Q: The target is the DUF664 domain-containing protein from a Spirochaetaceae bacterium. Its sequence: MEKSGTIGERRTNTMDELAELARYNSLTNVELGQLLSNLTEEQLTRTIGGFYNSITRTANHILLADIVWLRRITRGVSDVAALESELPEVDKFDFDAVPWPHLDRYLPVRETVDALLERLVAMIPDAKRTVPFSYVRANGNQYENLIAHVLLHVFNHQTHHRGQIALMLDELGVENDYSNLIWKV
The starting binder is a 67-residue minibinder: MSLSERLERAYELFRRTVELLIASGRDNPDLPDMIALLEYIERQMNQEGRTEAEEEEMLQELFDFFI

Co-folded model of the target and the binder:
């Protein structure tokens, strides 16, 4: 932590919304994981609805997308390049992949990726967040986005699908509430 | 769901996304590559004798654009 509370510091302007989203995401995923650990495999894999059909498939989709974006950022942004070696290995990325079909395999990876996201946000200087970085997609072509836009996308994507999981939990009769970011910041 | 059925479902979602982006009229610098991928997959889906590996590659390319 390099920030200071000395006279002249812009502490009223030092709120870090991306760091708050990363922390919120991490805390919420822990709470969700604890709740999911009380469910049976049948409940976790039951076809309920949504594009990904079940809690397990939706959770795997989120985690796969997070890993792809983390890999792009660590390869395109020198400040966080050292984190690349800590990324989970995944053999296949597609709409239908379920690399972590059971919670005992899924939860440690989710936790590792959440910690990496928090560290990554903390390592990127504020001034660099509005700078584009380049990455390569599967087609071999280069693309550009602002670092901040990509991080916003990652956290928004997680929240979107977590809402789908919450709805599936509602259909299973399982009480849940993942709507109150304000209580975790 | 079979691999071919998964490819069709992913293709339909991607096609709808591309159509919405075109209809929006907003500049999207990725749109030409998305259109090229869409057209490539359409040509492949009209071919007989696609291998499992070819279908898996198409699914990965679609996933990479969609996330």
């Amino acid at each position: 932590m390099e920030k200071s509370g000395t006279i002249g510091e812009r502490r009223t302007n030092t709120m870090d919304e991306l760091a708050e989203l990363a922390r919120y995401n991490s805390l919420t995923n822990v709470e969700l994981g604890q709740l999911l650990s009380n469910l049976t495999e049948e409940q976790l894999t039951r076809t309920i609805g949504g594009f990904y059909n079940s809690i397990t498939r939706t959770a795997n989709h989120i985690l796969l997308a997070d890993i792809v974006w983390l890999r792009r950022i660590t390869r395109g942004v020198s400040d966080v390049a050292a984190l690349e070696s800590e990324l989970p290995e995944v053999d296949k990325f597609d709409f239908d992949a379920v690399p972590w079909p059971h919670l005992d395999r899924y939860l440690p990876v989710r936790e590792t990726v959440d910690a990496l996201l928090e560290r990554l946000v903390a390592m990127i200087p504020d001034a660099k967040r509005t700078v584009p970085f380049s990455y390569v997609r599967a087609n071999g072509n280069q693309y550009e986005n602002l670092i901040a836009h990509v991080l916003l996308h990652v956290f928004n994507h997680q929240t979107h699908h977590r809402g789908q999981i919450a709805l599936m939990l509602d259909e299973l009769g399982v009480e849940n509430d993942y709507s109150n970011l304000i209580w975790k910041v | 769901m079979s691999l071919s059925e998964r490819l069709e479902r992913a293709y339909e979602l991607f096609r709808r996304t591309v159509e919405l982006l075109i209809a929006s009229g907003r500049d999207n610098p990725d749109l030409p590559d998305m259109i090229a991928l869409l057209e490539y997959i359409e040509r492949q889906m009209n071919q007989e004798g696609r291998t499992e590996a070819e279908e898996e590659e198409m699914l990965q390319e679609l996933f990479d654009f969609f996330i």
Structures and binding outcomes here are all computed, with no experiment behind them. First trial: does Glu61→Leu sacrifice predicted binding strength?

A: No, predicted strength plainly improves, and Leu61 is carried forward. Position 61 lies on the binder's helix 3. Glu61 only grazes the target's Ala138 and Asn139, while Leu61 rests firmly on both. A nonpolar side chain probably suits the spot beside Ala138 better than a charged one.

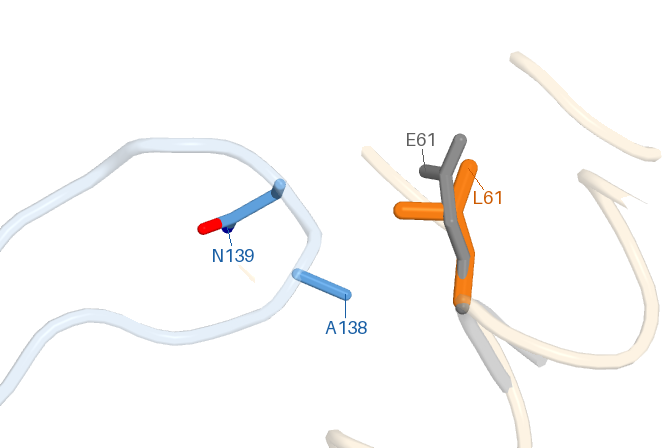
Close-up of Glu61→Leu, old side chain gray and new one orange, with the target's Ala138 and Asn139 in blue. Dashes in these pictures mark polar contacts in a single prediction; the text follows the consensus of the predictions, so the two can differ.

Q: Next trial, on that running best: should Arg6→Lys be prioritized when choosing which binders to make?

A: No particular reason; predicted binding is about unchanged, and Arg6 stays. From helix 1, Arg6 forms a salt bridge with the target's Asp96 but also sits near Lys92, a like charge. Lys6 gives up Asp96 and ends near Arg57, again a like charge. The salt bridge perhaps contributes little here.

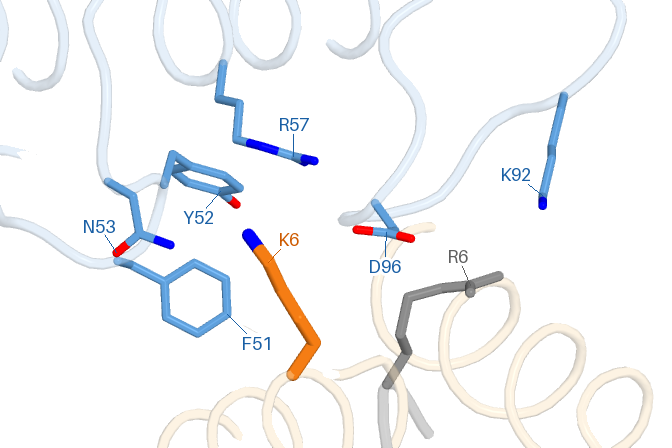
Close-up of Arg6→Lys with the target's Phe51, Tyr52, Asn53, Arg57, Lys92 and Asp96.

Q: After Arg6→Gln + Asp64→Ala + Phe65→Leu, does the binder attach better than before?

A: No, it is predicted to attach far less well, and none of the three is kept. On helix 3, Asp64 forms a salt bridge with the target's Arg72, and its side chain hydrogen-bonds to the backbone of Ala138. Ala64 can do neither. Leu65 loses Phe65's packing on Arg137 and Tyr143, Gln6 trades Asp96 for Phe51, and the whole pose shifts. The missing negative charge may well matter, but this trial cannot separate the replacements.

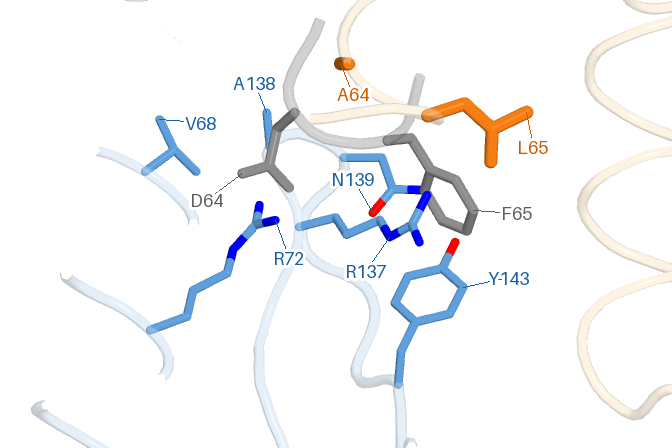
Close-up of Asp64→Ala and Phe65→Leu with the target's Val68, Arg72, Arg137, Ala138, Asn139 and Tyr143.

Q: Classify the predicted effect of Asp30→Ile + Phe63→His + Asp64→Leu on affinity: enhancing, neutral or detrimental?

A: Detrimental, and strongly so; the running best stands. Ile30, on helix 2, keeps Asp30's contact with the target's Tyr143 and adds Arg137. On helix 3, His63 leaves Leu64, Phe93 and Asp94, holding Phe95 and reaching Phe51 and Tyr52. Leu64 packs on Phe95 and Ala138 but loses the salt bridge with Arg72. An uncharged side chain cannot answer that arginine, a likely part of the loss, though the three changes came together.

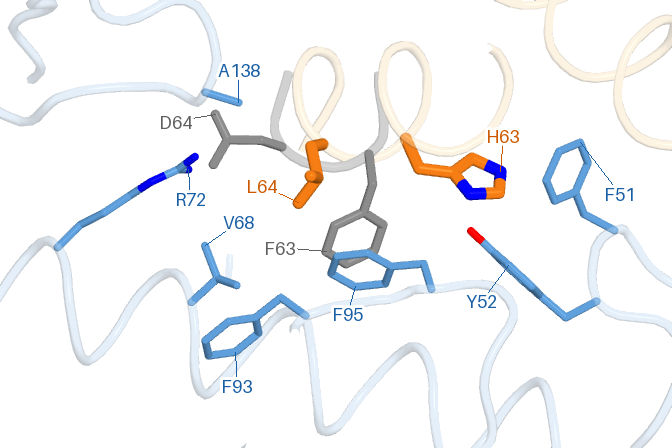
Close-up of Phe63→His and Asp64→Leu with the target's Phe51, Tyr52, Val68, Arg72, Phe93, Phe95 and Ala138.

Q: True or false: the Ala10→Glu + Leu13→Glu + Phe63→His variant is predicted to bind less tightly than the running best.

A: True, by a wide margin, so all three are dropped. On helix 1, Ala10 packs against the target's Phe95, and Leu13 against Phe51 and Phe95. Glu10 moves to Phe51, and Glu13 hardly touches anything. His63 keeps Phe93, Asp94 and Phe95 but loses Leu64. Asp30 does gain a salt bridge with Arg137. Placing negative charges against phenylalanines is a probable cost, but no single replacement can be blamed.

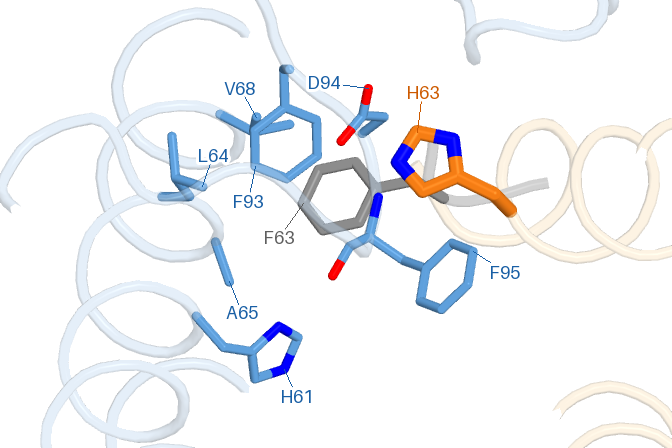
Close-up of Phe63→His with the target's His61, Leu64, Ala65, Val68, Phe93, Asp94 and Phe95.

Q: Does Asp64→Trp improve complementarity at the interface?

A: No, predicted binding worsens greatly, and Asp64 remains. This replacement stands alone, so the loss is its own. Trp64 packs on the target's Phe93 and Ala138, but the salt bridge with Arg72 and the hydrogen bond to Ala138's backbone are gone. Elsewhere, Ala10 loses Phe95 and Leu61 loses Ala138. Added aromatic surface apparently does not make up for the missing charge.

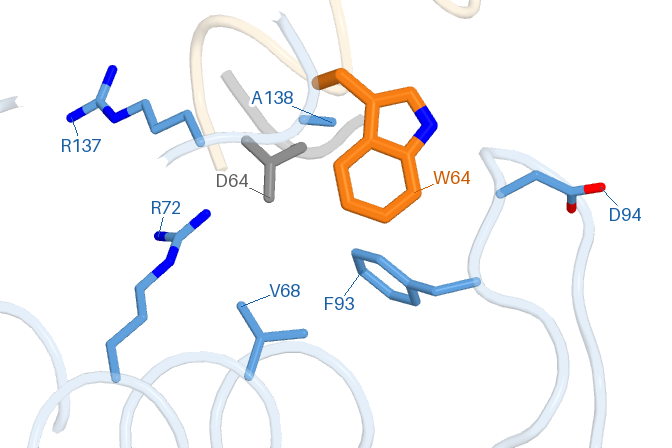
Close-up of Asp64→Trp with the target's Val68, Arg72, Phe93, Asp94, Arg137 and Ala138.

Q: Does Phe63→Arg sacrifice predicted binding strength?

A: No, strength is roughly preserved, so the running best keeps Phe63. Phe63 packs on the target's Leu64, Phe93, Asp94 and Phe95. Arg63 holds only Phe95 of these, but adds Phe51 and a salt bridge with Asp96. The pose shifts, costing Ala10 its contact with Phe95. The new charge pair may offset the lost packing.

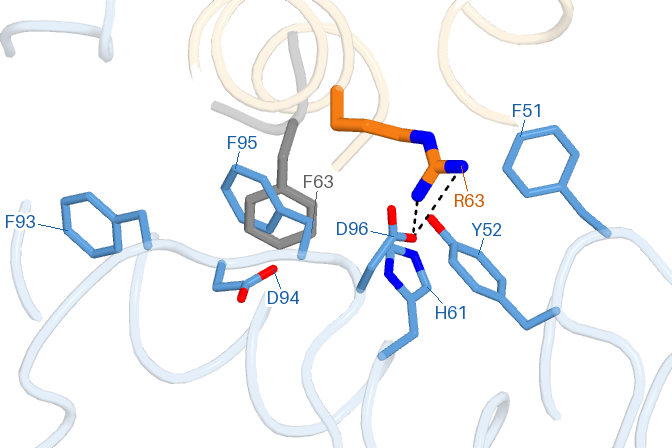
Close-up of Phe63→Arg with the target's Phe51, Tyr52, His61, Phe93, Asp94, Phe95 and Asp96.

Q: Should Leu13→His + Leu59→Ile + Phe63→Trp be prioritized?

A: Yes, prioritize the set; predicted binding plainly rises, and all three are carried forward. Trp63 keeps every contact of Phe63 and adds the target's Ala65, Val68 and His61, the last with a hydrogen bond too. Ile59, also on helix 3, packs on Asp94 and Phe95, which Leu59 did not. His13 keeps Phe51 but drops Phe95. Arg6 and Asp64 gain salt bridges with Asp94 and Arg137. Trp63's larger aromatic surface is a plausible source of the gain, but the trial does not isolate it.

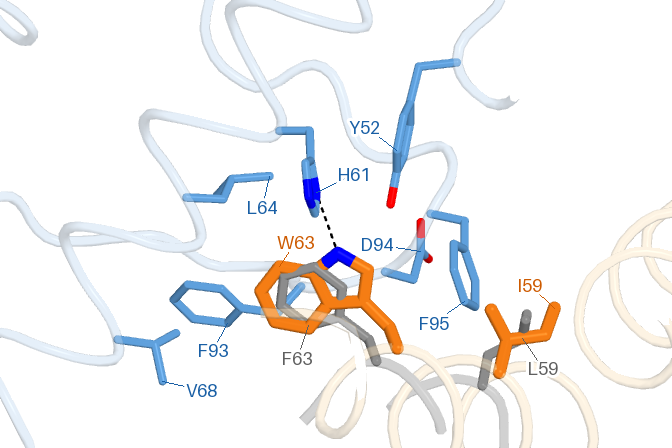
Close-up of Phe63→Trp and Leu59→Ile with the target's Tyr52, His61, Leu64, Val68, Phe93, Asp94 and Phe95.

Q: On this new running best, does the binder attach better after Arg9→His + Ile59→Tyr + Asp64→Asn?

A: No, far less well by prediction, and nothing is kept. On helix 1, His9 preserves Arg9's hydrogen bond to the backbone of the target's Phe51 and adds Tyr52 and Asp96. Tyr59 hydrogen-bonds to Asp94 but leaves Phe95. Asn64 loses the salt bridges with Arg72 and Arg137, and the pose shifts. Asparagine is close to aspartate in size but uncharged, so lost charge is a reasonable suspect within a joint result.

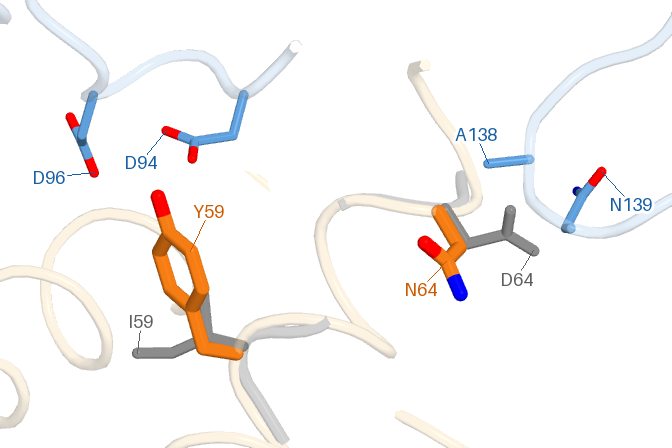
Close-up of Asp64→Asn and Ile59→Tyr, the old binder laid onto the new pose, with the target's Asp94, Asp96, Ala138 and Asn139.

Q: Classify the predicted effect of Leu62→Phe on affinity.

A: Detrimental, a plain drop, so Leu62 stays. On helix 3, Leu62 only brushes the target's Phe95, whereas Phe62 packs on it. Meanwhile Arg6 loses its salt bridge with Asp94. The contacts do not settle why binding falls; the bulkier ring may simply fit less well.

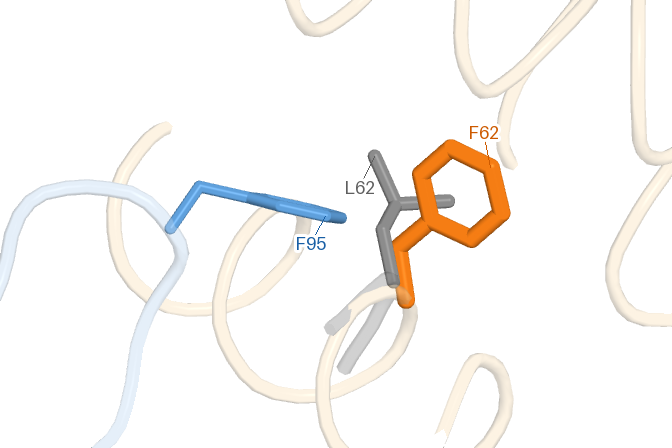
Close-up of Leu62→Phe with the target's Phe95.

Q: True or false: the Arg6→Leu variant is predicted to bind less tightly than the running best.

A: False; binding is roughly equal, and Arg6 is retained. Leu6 surrenders the salt bridges with the target's Asp94 and Asp96 and packs on Phe95 instead. Phe66 gains Phe51, while Arg9 loses its hydrogen bond there and His13 its packing. Nonpolar contact may be compensating for the lost charge pairs.

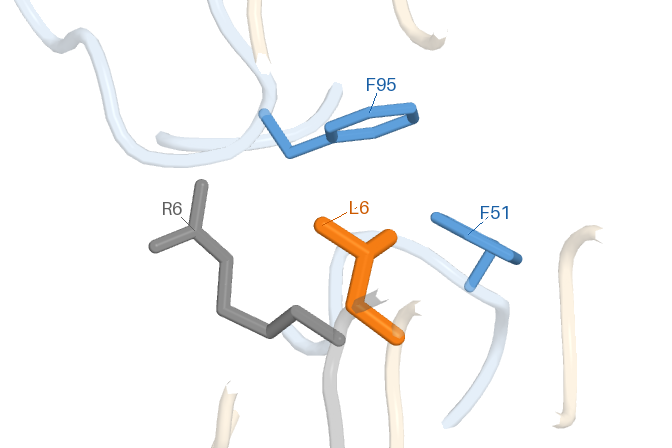
Close-up of Arg6→Leu, the old binder laid onto the new pose, with the target's Phe51 and Phe95.

Q: Does His13→Val + Asp33→Asn + Phe65→Gln improve complementarity?

A: No, predicted binding plainly worsens, and the running best is unchanged. Val13 has no lasting contact where His13 packed on the target's Phe51. On helix 2, Asn33 keeps its hydrogen bond to Asn141 and gains one to Gln142's backbone, but loses the one to Tyr143. Gln65 only skims Arg137 and Tyr143, where Phe65 packed. Lost aromatic packing fits the decline, though the shares cannot be divided.

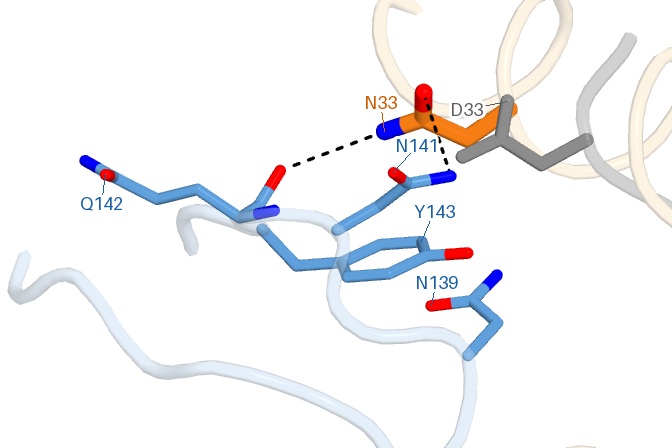
Close-up of Asp33→Asn with the target's Asn139, Asn141, Gln142 and Tyr143.

Q: Does Gln60→Val sacrifice predicted binding strength?

A: No, strength plainly improves, and Val60 joins the running best. On helix 3, both side chains make only faint contact with the target's Phe93, Asp94 and Ala138, and Trp63 even loses Ala65. The contacts therefore do not explain the gain. One possibility is that a nonpolar side chain is more at ease near Phe93 and Ala138.

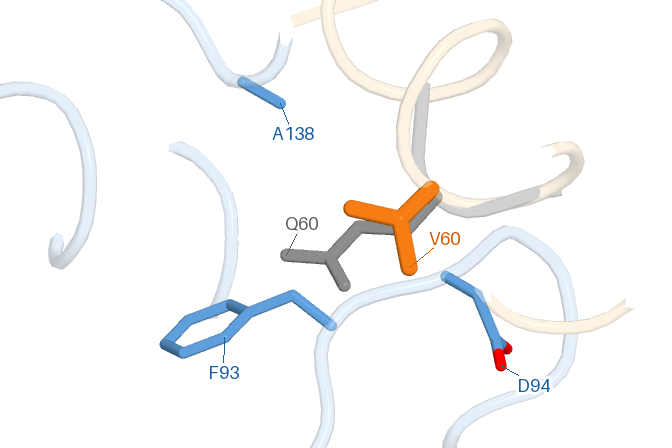
Close-up of Gln60→Val with the target's Phe93, Asp94 and Ala138.

Q: Should Phe66→His be prioritized?

A: No, deprioritize it; predicted binding plainly falls, and Phe66 stays. Near the end of helix 3, both side chains pack on the target's Phe95, and Trp63 and Phe65 even pick up Ala65 and Tyr143. The contact list shows no loss, but histidine is more polar than phenylalanine and probably suits Phe95 less.

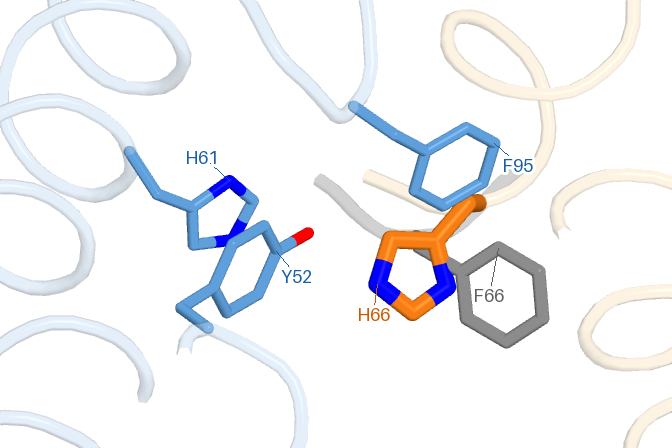
Close-up of Phe66→His with the target's Tyr52, His61 and Phe95.

Q: Does the binder attach better after Asp64→Ser?

A: No, it is predicted to attach far less well, and Asp64 is kept. Ser64 packs on the target's Ala138 and Asn139, with backbone hydrogen bonds to both, but the salt bridges with Arg72 and Arg137 vanish. The pose shifts, and Ala10 leaves Phe95. Serine is polar but uncharged, so polarity alone seems not to be enough.

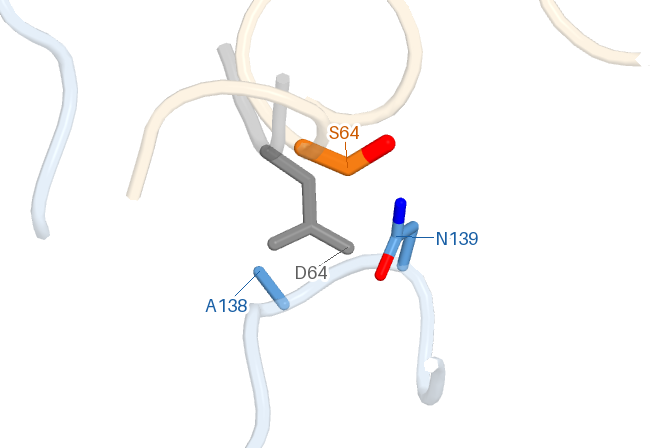
Close-up of Asp64→Ser, the old binder laid onto the new pose, with the target's Ala138 and Asn139.

Q: That was the last trial. Which design is the overall best?

A: The one reached with Gln60→Val. It carries Leu13→His, Leu59→Ile, Gln60→Val, Glu61→Leu and Phe63→Trp, and is predicted to bind far better than the starting design. Its sequence: MSLSERLERAYEHFRRTVELLIASGRDNPDLPDMIALLEYIERQMNQEGRTEAEEEEMIVLLWDFFI

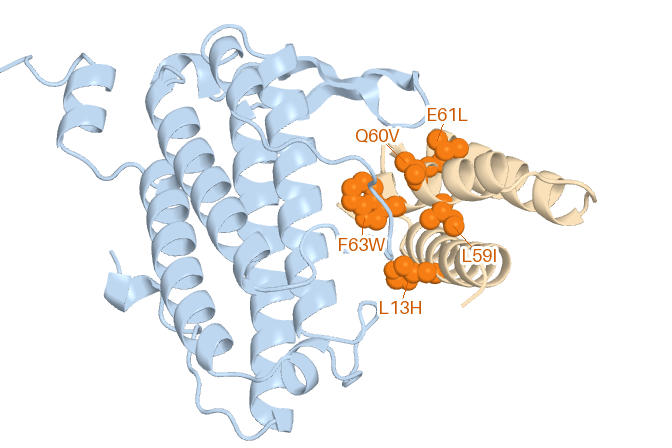
The whole final complex, target pale blue and binder pale orange, with the side chains that differ from the start as orange spheres.

Q: What does this target want from a binder?

A: Above all, the predictions favor aspartate at position 64, facing the target's Arg72, Arg137 and Ala138. Every replacement tried there came with a large loss, and tryptophan and serine did so alone. Avoid uncharged side chains at that position, whether large, small or polar.

Around it, helix 3 favors nonpolar side chains: leucine at 61, valine at 60, leucine rather than phenylalanine at 62, and phenylalanine rather than histidine at 66. Position 63 faces a largely nonpolar patch around Leu64, Val68, Phe93 and Phe95. Tryptophan there belongs to an improving set, arginine is tolerated, and histidine appears only in losing combinations. Isoleucine at 59 and histidine at 13 arrived with that tryptophan, so their own worth is uncertain.

On helix 1, position 6 is forgiving: lysine and leucine each leave predicted binding about level. Glutamates at 10 and 13, against Phe51 and Phe95, look unwise but were tested only together and alongside another change. Keeping Asp33 and Phe65 near Tyr143 is sensible on similarly shared evidence. Finally, more contacts do not guarantee a better prediction: Phe62 gained packing and still lost ground.